Engineer: A lone tryptophan stands out in this mostly helical site on a bacterial integrase catalytic domain-containing protein.

The target sequence is: MNHFKGKQFQQDVIIVAVGYYLRYNLSYREVQEILYDRGINVSHTMIYRWVQEYGKLLYQIWKKKNKKSFYSWKMDETYIKIKGKWHYLYRAIDADGLTLDIWLRKKRDTQAAYAFLKRLVKQFDEPKVVVTDKAPSITSAFKKLKESAFIKGQNIVPLNT

The starting 85-residue minibinder is: GKESKEEKEEKELIKEAYDVSPKELEELALEMIKQSKSEEELKANVKSIINVAKLLGMEDKDMPEFLKNVFKKAKEQLKYLKFLQ

Predicted starting complex, target first:
């Protein structure tokens, strides 16, 4: 009867796709690529339509749940395979364990990490504490932000493994 | 790494970020209706609210009360918008 119109699967795909777009500041094509590597073939045009249809209220839910989570960030760099090609996934996670943002890159460099951190500070204000693993690109990017005076507060970057 | 485990964990994190109670969703939906500034915006917002409730998997037992409250608020907002005209 309803073979591909199984509502739970399509609903889960929509939630994940819109969630990637809203939480991770990815392009519609980047969301498409992530989903494709996971066996889900959805066009970026369809993802755009889903964001238009569902995104307004989903964004308000996200804002309400995450508004208070800017005091302390945990940041890491993860190596992940998408469509047979390896990427670096940068993640910032708040004190409550919710993902603030991610950035998916093919190259590991300080400029990518710097752009990611600059975007985070603009969106969520400067954190009080940043905990990072052994990702030198994140440490270097944070130092560059402090040197440029883009952030003002005392930021402690303890190495935590 | 373990790509399938990481994919599963990532999907669960996204779903957890949108895990709201029916009451929390209702509160946000009613505020969205109240902020509608035209009949066209109001209709679009109500449609989006219904679609989001379905998307997030609101149980059949909760949906009738949710819709009743959404439509009640929408009627109130429509009266207000027409009063302002």
């Amino acid at each position: 009867m309803n073979h591909f119109k199984g509502k739970q699967f399509q609903q889960d795909v929509i939630i994940v796709a819109v969630g990637y777009y809203l939480r991770y500041n990815l392009s519609y094509r980047e969301v498409q690529e992530i989903l494709y590597d996971r066996g889900i073939n959805v066009s970026h045009t369809m993802i755009y339509r889903w964001v238009q249809e569902y995104g307004k209220l989903l964004y308000q839910i996200w804002k309400k749940k995450n508004k208070k989570s800017f005091y302390s960030w945990k940041m890491d760099e993860t190596y992940i395979k998408i469509k047979g090609k390896w990427h670096y996934l940068y993640r910032a996670i708040d004190a409550d364990g919710l993902t603030l943002d991610i950035w998916l890159r093919k190259k590991r460099d300080t400029q990518a990490a710097y752009a990611f951190l600059k975007r985070l500070v603009k969106q969520f204000d400067e954190p009080k504490v940043v905990v990072t693993d052994k990702a030198p690109s994140i440490t270097s990017a944070f130092k560059k932000l402090k040197e440029s005076a883009f952030i003002k507060g005392q930021n402690i970057v303890p190495l935590n493994t | 790494g373990k790509e399938s485990k990481e994919e599963k964990e990532e999907k669960e994190l996204i779903k957890e970020a949108y895990d709201v109670s029916p009451k929390e969703l209702e509160e946000l939906a009613l505020e969205m209706i109240k902020q509608s500034k035209s009949e066209e915006e109001l209709k679009a917002n109500v449609k989006s609210i219904i679609n989001v409730a379905k998307l997030l998997g609101m149980e059949d037992k909760d949906m009738p009360e949710f819709l009743k409250n959404v439509f009640k608020k929408a009627k109130e907002q429509l009266k207000y918008l027409k009063f302002l005209q």

Analyst: Every structure and binding effect here is a model's prediction, not an experimental measurement.

Engineer: Is N51Y+L55F+L56P, in binder helix 3, tolerated without loss of affinity?

Analyst: No, predicted affinity falls, and the start remains the current lead. Neither design docks reliably, so contacts cannot explain the loss. Proline may disrupt the helix, but its effect is not separated from that of the two aromatics.

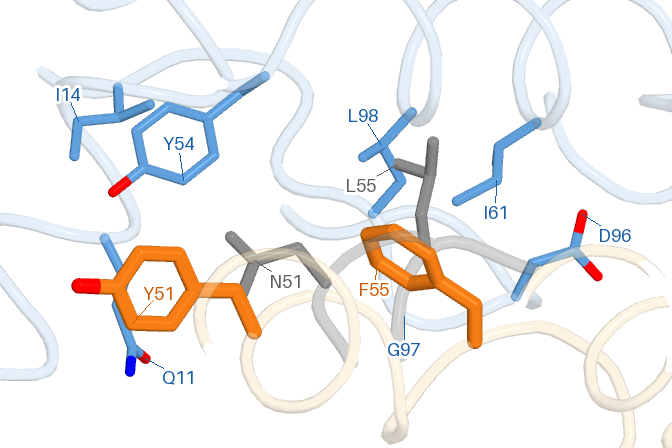
L55F and N51Y near target Q11, I14 and Y54, with the old binder overlaid on the new pose, old side chains gray, new ones orange and target residues blue. Only one of the repeated predictions is pictured each time, with dashes for its possible hydrogen bonds; the text follows the consensus of the predictions, so the two can differ.

Engineer: If E7Q went into the binder's opening loop, would the complex be more or less stable?

Analyst: About equally stable, as modelled. Removing the charge leaves the placement uncertain, and E7 stays.

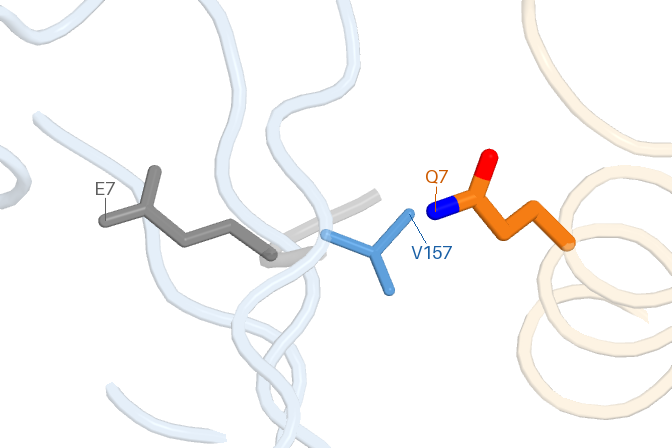
E7Q near target V157, with the old binder overlaid on the new pose.

Engineer: Does L28N, in helix 2, make the binder stick better?

Analyst: No, predicted binding stays roughly where it was. Trading leucine for a polar amide yields no dependable pose, and the mutant is set aside.

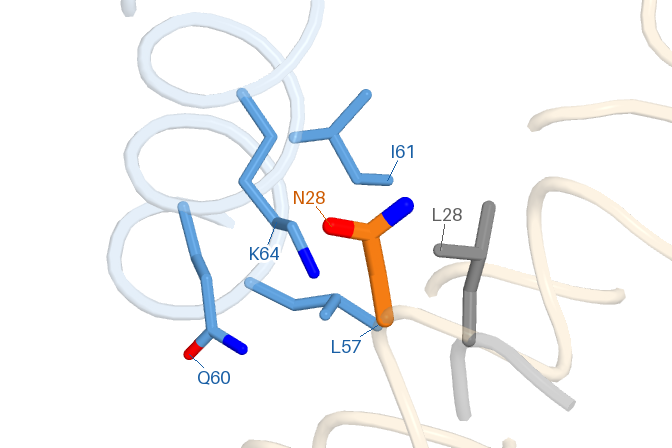
L28N near target L57, Q60, I61 and K64, with the old binder overlaid.

Engineer: Give me a call on L25H, also in helix 2: keep, cut, or indifferent?

Analyst: Cut; predicted binding worsens. Histidine may be a poor replacement for a hydrophobic side chain here, though there are no trustworthy contacts to check that against.

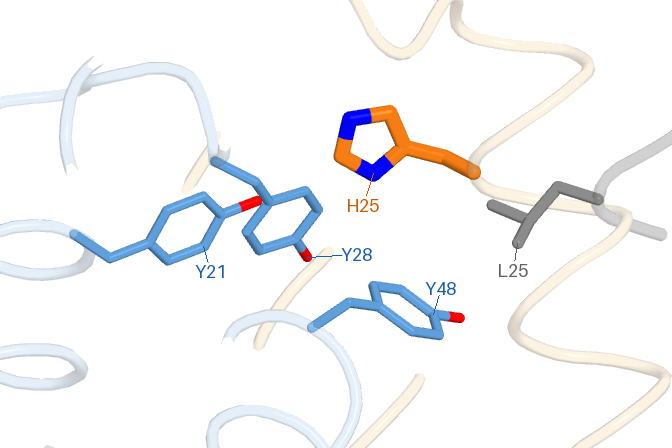
L25H near target Y21, Y28 and Y48, with the old binder overlaid.

Engineer: Does helix 2 tolerate L28I?

Analyst: Yes, with computed affinity about unchanged. Moving the side chain's branch point does not settle the docking, so the current lead stands.

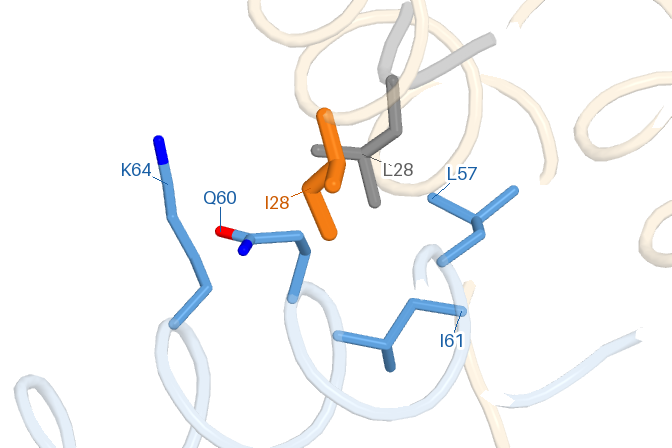
L28I beside target L57, Q60, I61 and K64.

Engineer: Would L13G+E41I+I49E, spanning helices 1 and 3, make the complex more or less stable?

Analyst: Less stable, the model says, so the mutant is dropped. Glycine can loosen helix 1, and I49E puts a charge in place of a hydrophobic group. Either could hurt, but the pose remains too uncertain to tell.

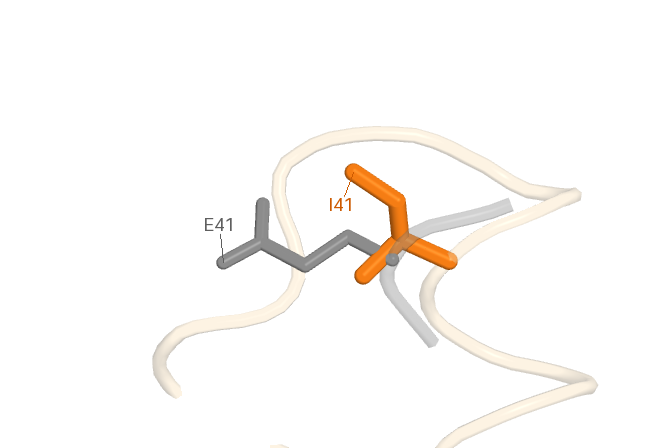
E41I with the old binder overlaid and no target residue close enough to draw.

Engineer: Does N51A, in helix 3, improve binding?

Analyst: No, expected binding is about level. The binder has no clear placement with or without the amide, and N51 stays.

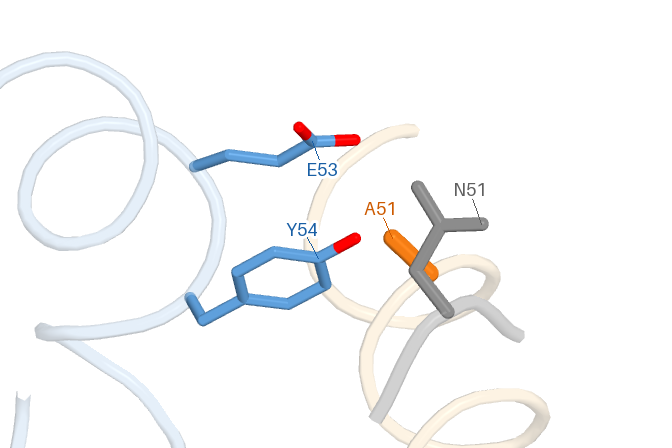
N51A beside target E53 and Y54.

Engineer: Keep, cut, or indifferent on L13M+V20T+L28A?

Analyst: Keep; predicted binding improves greatly, and this becomes the current lead. The binder now takes a definite pose. Its M13, in helix 1, rests against target G19 and Y20, with a backbone hydrogen bond to the site's tryptophan, W62. Binder T20, in a loop, meets target I61, while A28 in helix 2 grazes target L57, Q60, I61 and K64.

Flexible methionine plausibly fits the space over the glycine, and alanine may let helix 2 approach closely. The three substitutions arrive together, however, so none earns the credit alone.

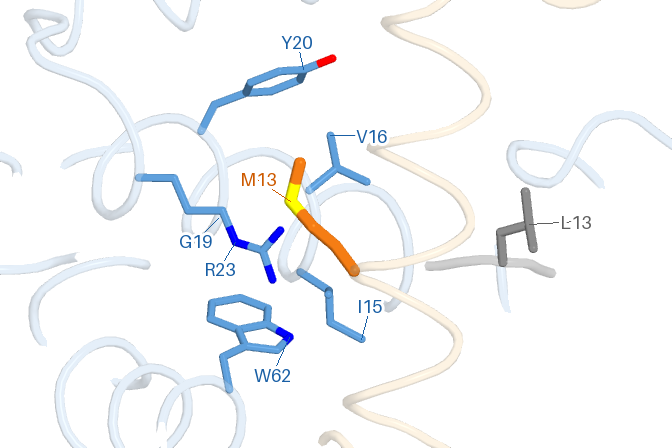
L13M among target G19, Y20, R23 and W62, with the old binder overlaid.

Engineer: Is A17Y, in helix 1, tolerated without loss of affinity?

Analyst: No, modelled affinity drops, so A17 stays. The alanine sits against target I15, whereas the tyrosine finds no lasting partner and the binder shifts. Binder N51 gains a hydrogen bond to target E53, but binder E9 and E10 lose theirs to target Y24 and Y20, and E10 leaves target V16. The ring seems too bulky for this arrangement.

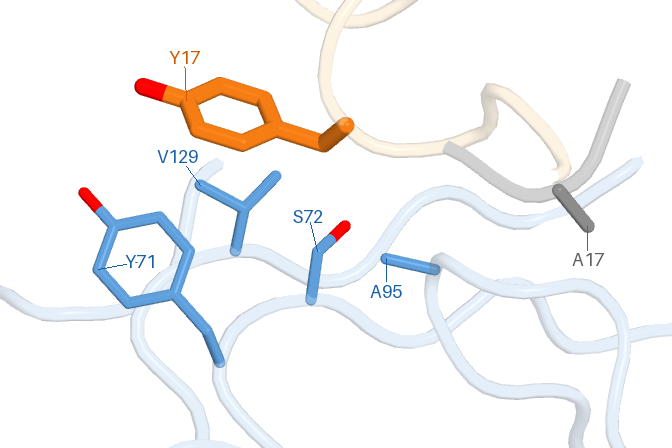
A17Y near target Y71, S72, A95 and V129, with the old binder overlaid.

Engineer: With Y18R in helix 1, would the complex be more or less stable?

Analyst: More stable by prediction, and the mutant becomes the current lead. Tyrosine hydrogen-bonds to target D12 and lies against I15. Arginine keeps the I15 contact, reaches target Q8 and forms a salt bridge with D12, a charge pairing that probably helps. Elsewhere, binder N51 gains a hydrogen bond to target E53, while binder E16 loses touch with target K65.

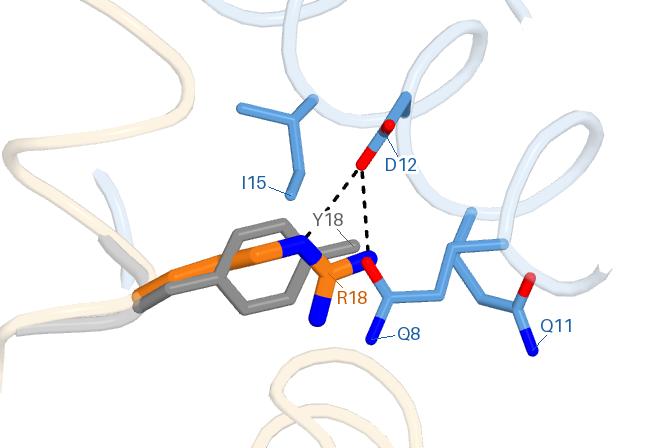
Y18R beside target Q8, Q11, D12 and I15.

Engineer: Does E9K+E10K+S48N make the binder stick better?

Analyst: No, predicted binding is far worse, and all three are discarded. In helix 1, binder E10 forms a salt bridge with target R38, hydrogen-bonds to H3 and Y20, and touches V16. Lysine gives that up and brings a positive charge close to R38. Binder K9 only brushes target Y24, losing the glutamate's hydrogen bond.

In helix 3, N48 keeps serine's hydrogen bond to the target backbone at E53 and adds one at L57, though binder N51 lets go of E53. The charge reversals look the likeliest cause, but neither is isolated.

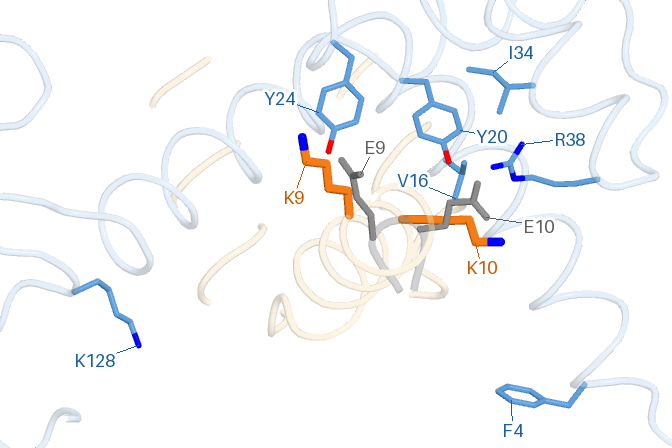
E10K and E9K near target V16, Y20, Y24 and R38.

Engineer: What is your call on R18K+T20V+A28I?

Analyst: Cut; computed binding worsens. In helix 1, K18 still pairs with target D12 and touches I15, but misses Q8. The binder's loop residue V20 makes less contact with target I61 than threonine does. In helix 2, I28 presses on target L57, Q60, I61 and K64, a surface alanine only skims. Some backbone hydrogen bonds appear, yet binder E41 loses its salt bridge to target K56. Added bulk may disturb nearby pairings, although the blame cannot be divided.

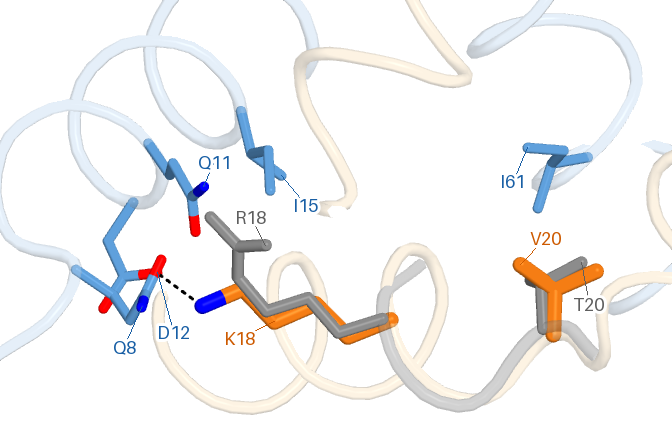
R18K and T20V near target Q8, D12, I15 and I61, with the old binder overlaid.

Engineer: Is E6F, in the opening loop, tolerated?

Analyst: Yes, and predicted affinity even improves, so it joins the current lead. Glutamate hardly reaches target Y20 and R38, while phenylalanine settles against target F9, D12, V16 and I40. Covering that largely hydrophobic patch apparently outweighs the contacts that binder E10 and K11 lose with target H3.

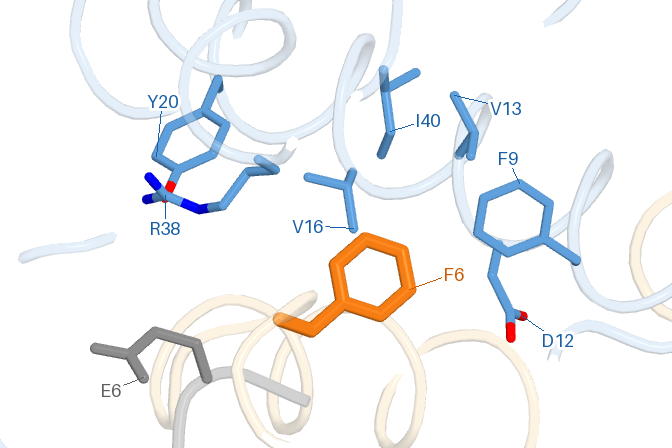
E6F among target F9, D12, V13, V16 and I40.

Engineer: If E16R+A28I+K54G went in, one substitution per helix, would the complex be more or less stable?

Analyst: Less stable in the model, so the current lead holds. Binder E16 has a salt bridge with target R23, which arginine trades for contact with target K65 and L98 and a hydrogen bond to N66. Binder I28 again packs more fully than alanine, and again the bridge from binder E41 to target K56 disappears. Binder position 54 scarcely meets target Q11 either way, though glycine could weaken helix 3.

New contacts from binder K2 and K5 do not make up the difference. The twice-lost bridge casts suspicion on A28I in this pose, without proving it responsible.

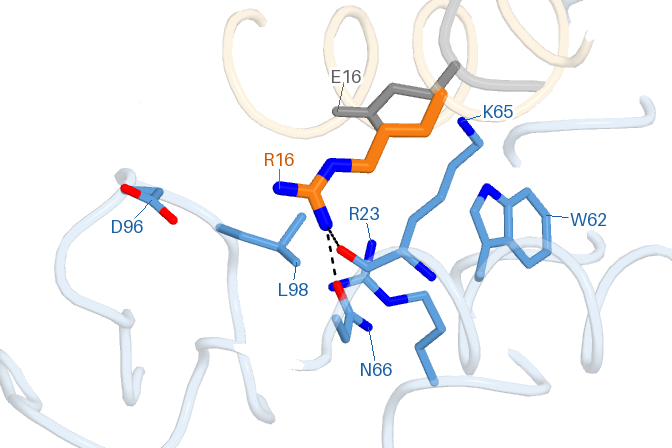
E16R near target R23, K65, N66 and L98.

Engineer: Does A17Y, in helix 1 of the current lead, make the binder stick better?

Analyst: Yes, it improves predicted binding and is kept. Alanine touches target I15 and W62. Tyrosine lies against target I15, L58 and I61 and hydrogen-bonds to the backbone of L58. Binder E7 gains contact with target R38, and binder E16 and T20 with target K65, while M13 leaves target Y20 and T20 leaves target I61.

The same substitution hurts in the earlier binder, which lacks Y18R and E6F. Those two may anchor helix 1 well enough for the ring to fit without displacing it.

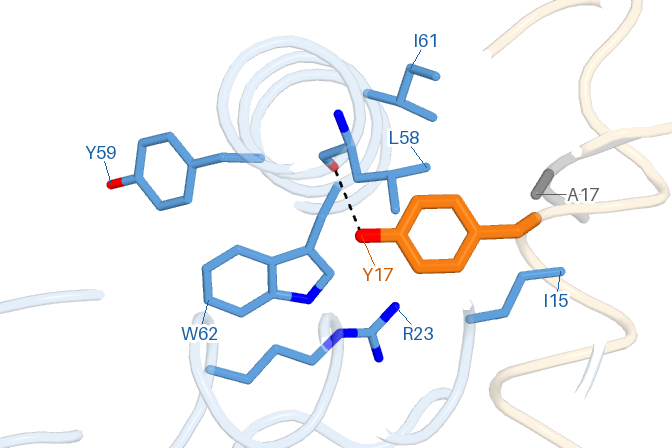
A17Y among target I15, L58, I61 and W62.

Engineer: Which design is best overall?

Analyst: The one carrying E6F+L13M+A17Y+Y18R+V20T+L28A. It is predicted to bind far better than the start, with a confidently modelled interface.

Its sequence is: GKESKFEKEEKEMIKEYRDTSPKELEEAALEMIKQSKSEEELKANVKSIINVAKLLGMEDKDMPEFLKNVFKKAKEQLKYLKFLQ

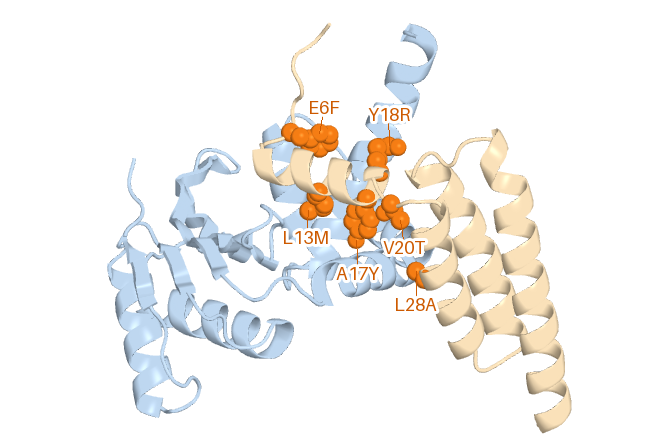
The whole final complex, with the target pale blue, the binder pale orange and side chains that differ from the start as orange spheres.

Engineer: What does this target want from a binder?

Analyst: The predictions favor a hydrophobic center edged with complementary charges. An aromatic at binder position 6 covers target F9, V13, V16 and I40, methionine at 13 lies over target G19, and tyrosine at 17 reaches target L58 and I61 when F6 and R18 are present. Binder L25, M32, I49, V52, L55 and L56 extend the nonpolar cover across target I15, Y54, L57 and L58.

Around that center, the model favors arginine at binder 18 for target D12, and glutamates at binder 10, 16, 24 and 41 for target R38, R23, K65 and K56, respectively. Small polar side chains at binder 48 and 51 hydrogen-bond to target E53. Binder T20 and A28 are favored too, though only in combination with other substitutions.

The predictions argue against positive charge at binder 9, 10 and 16, bulk at 28 in this pose, and proline or glycine within the helices, with the caution that each warning comes from mutants carrying several substitutions.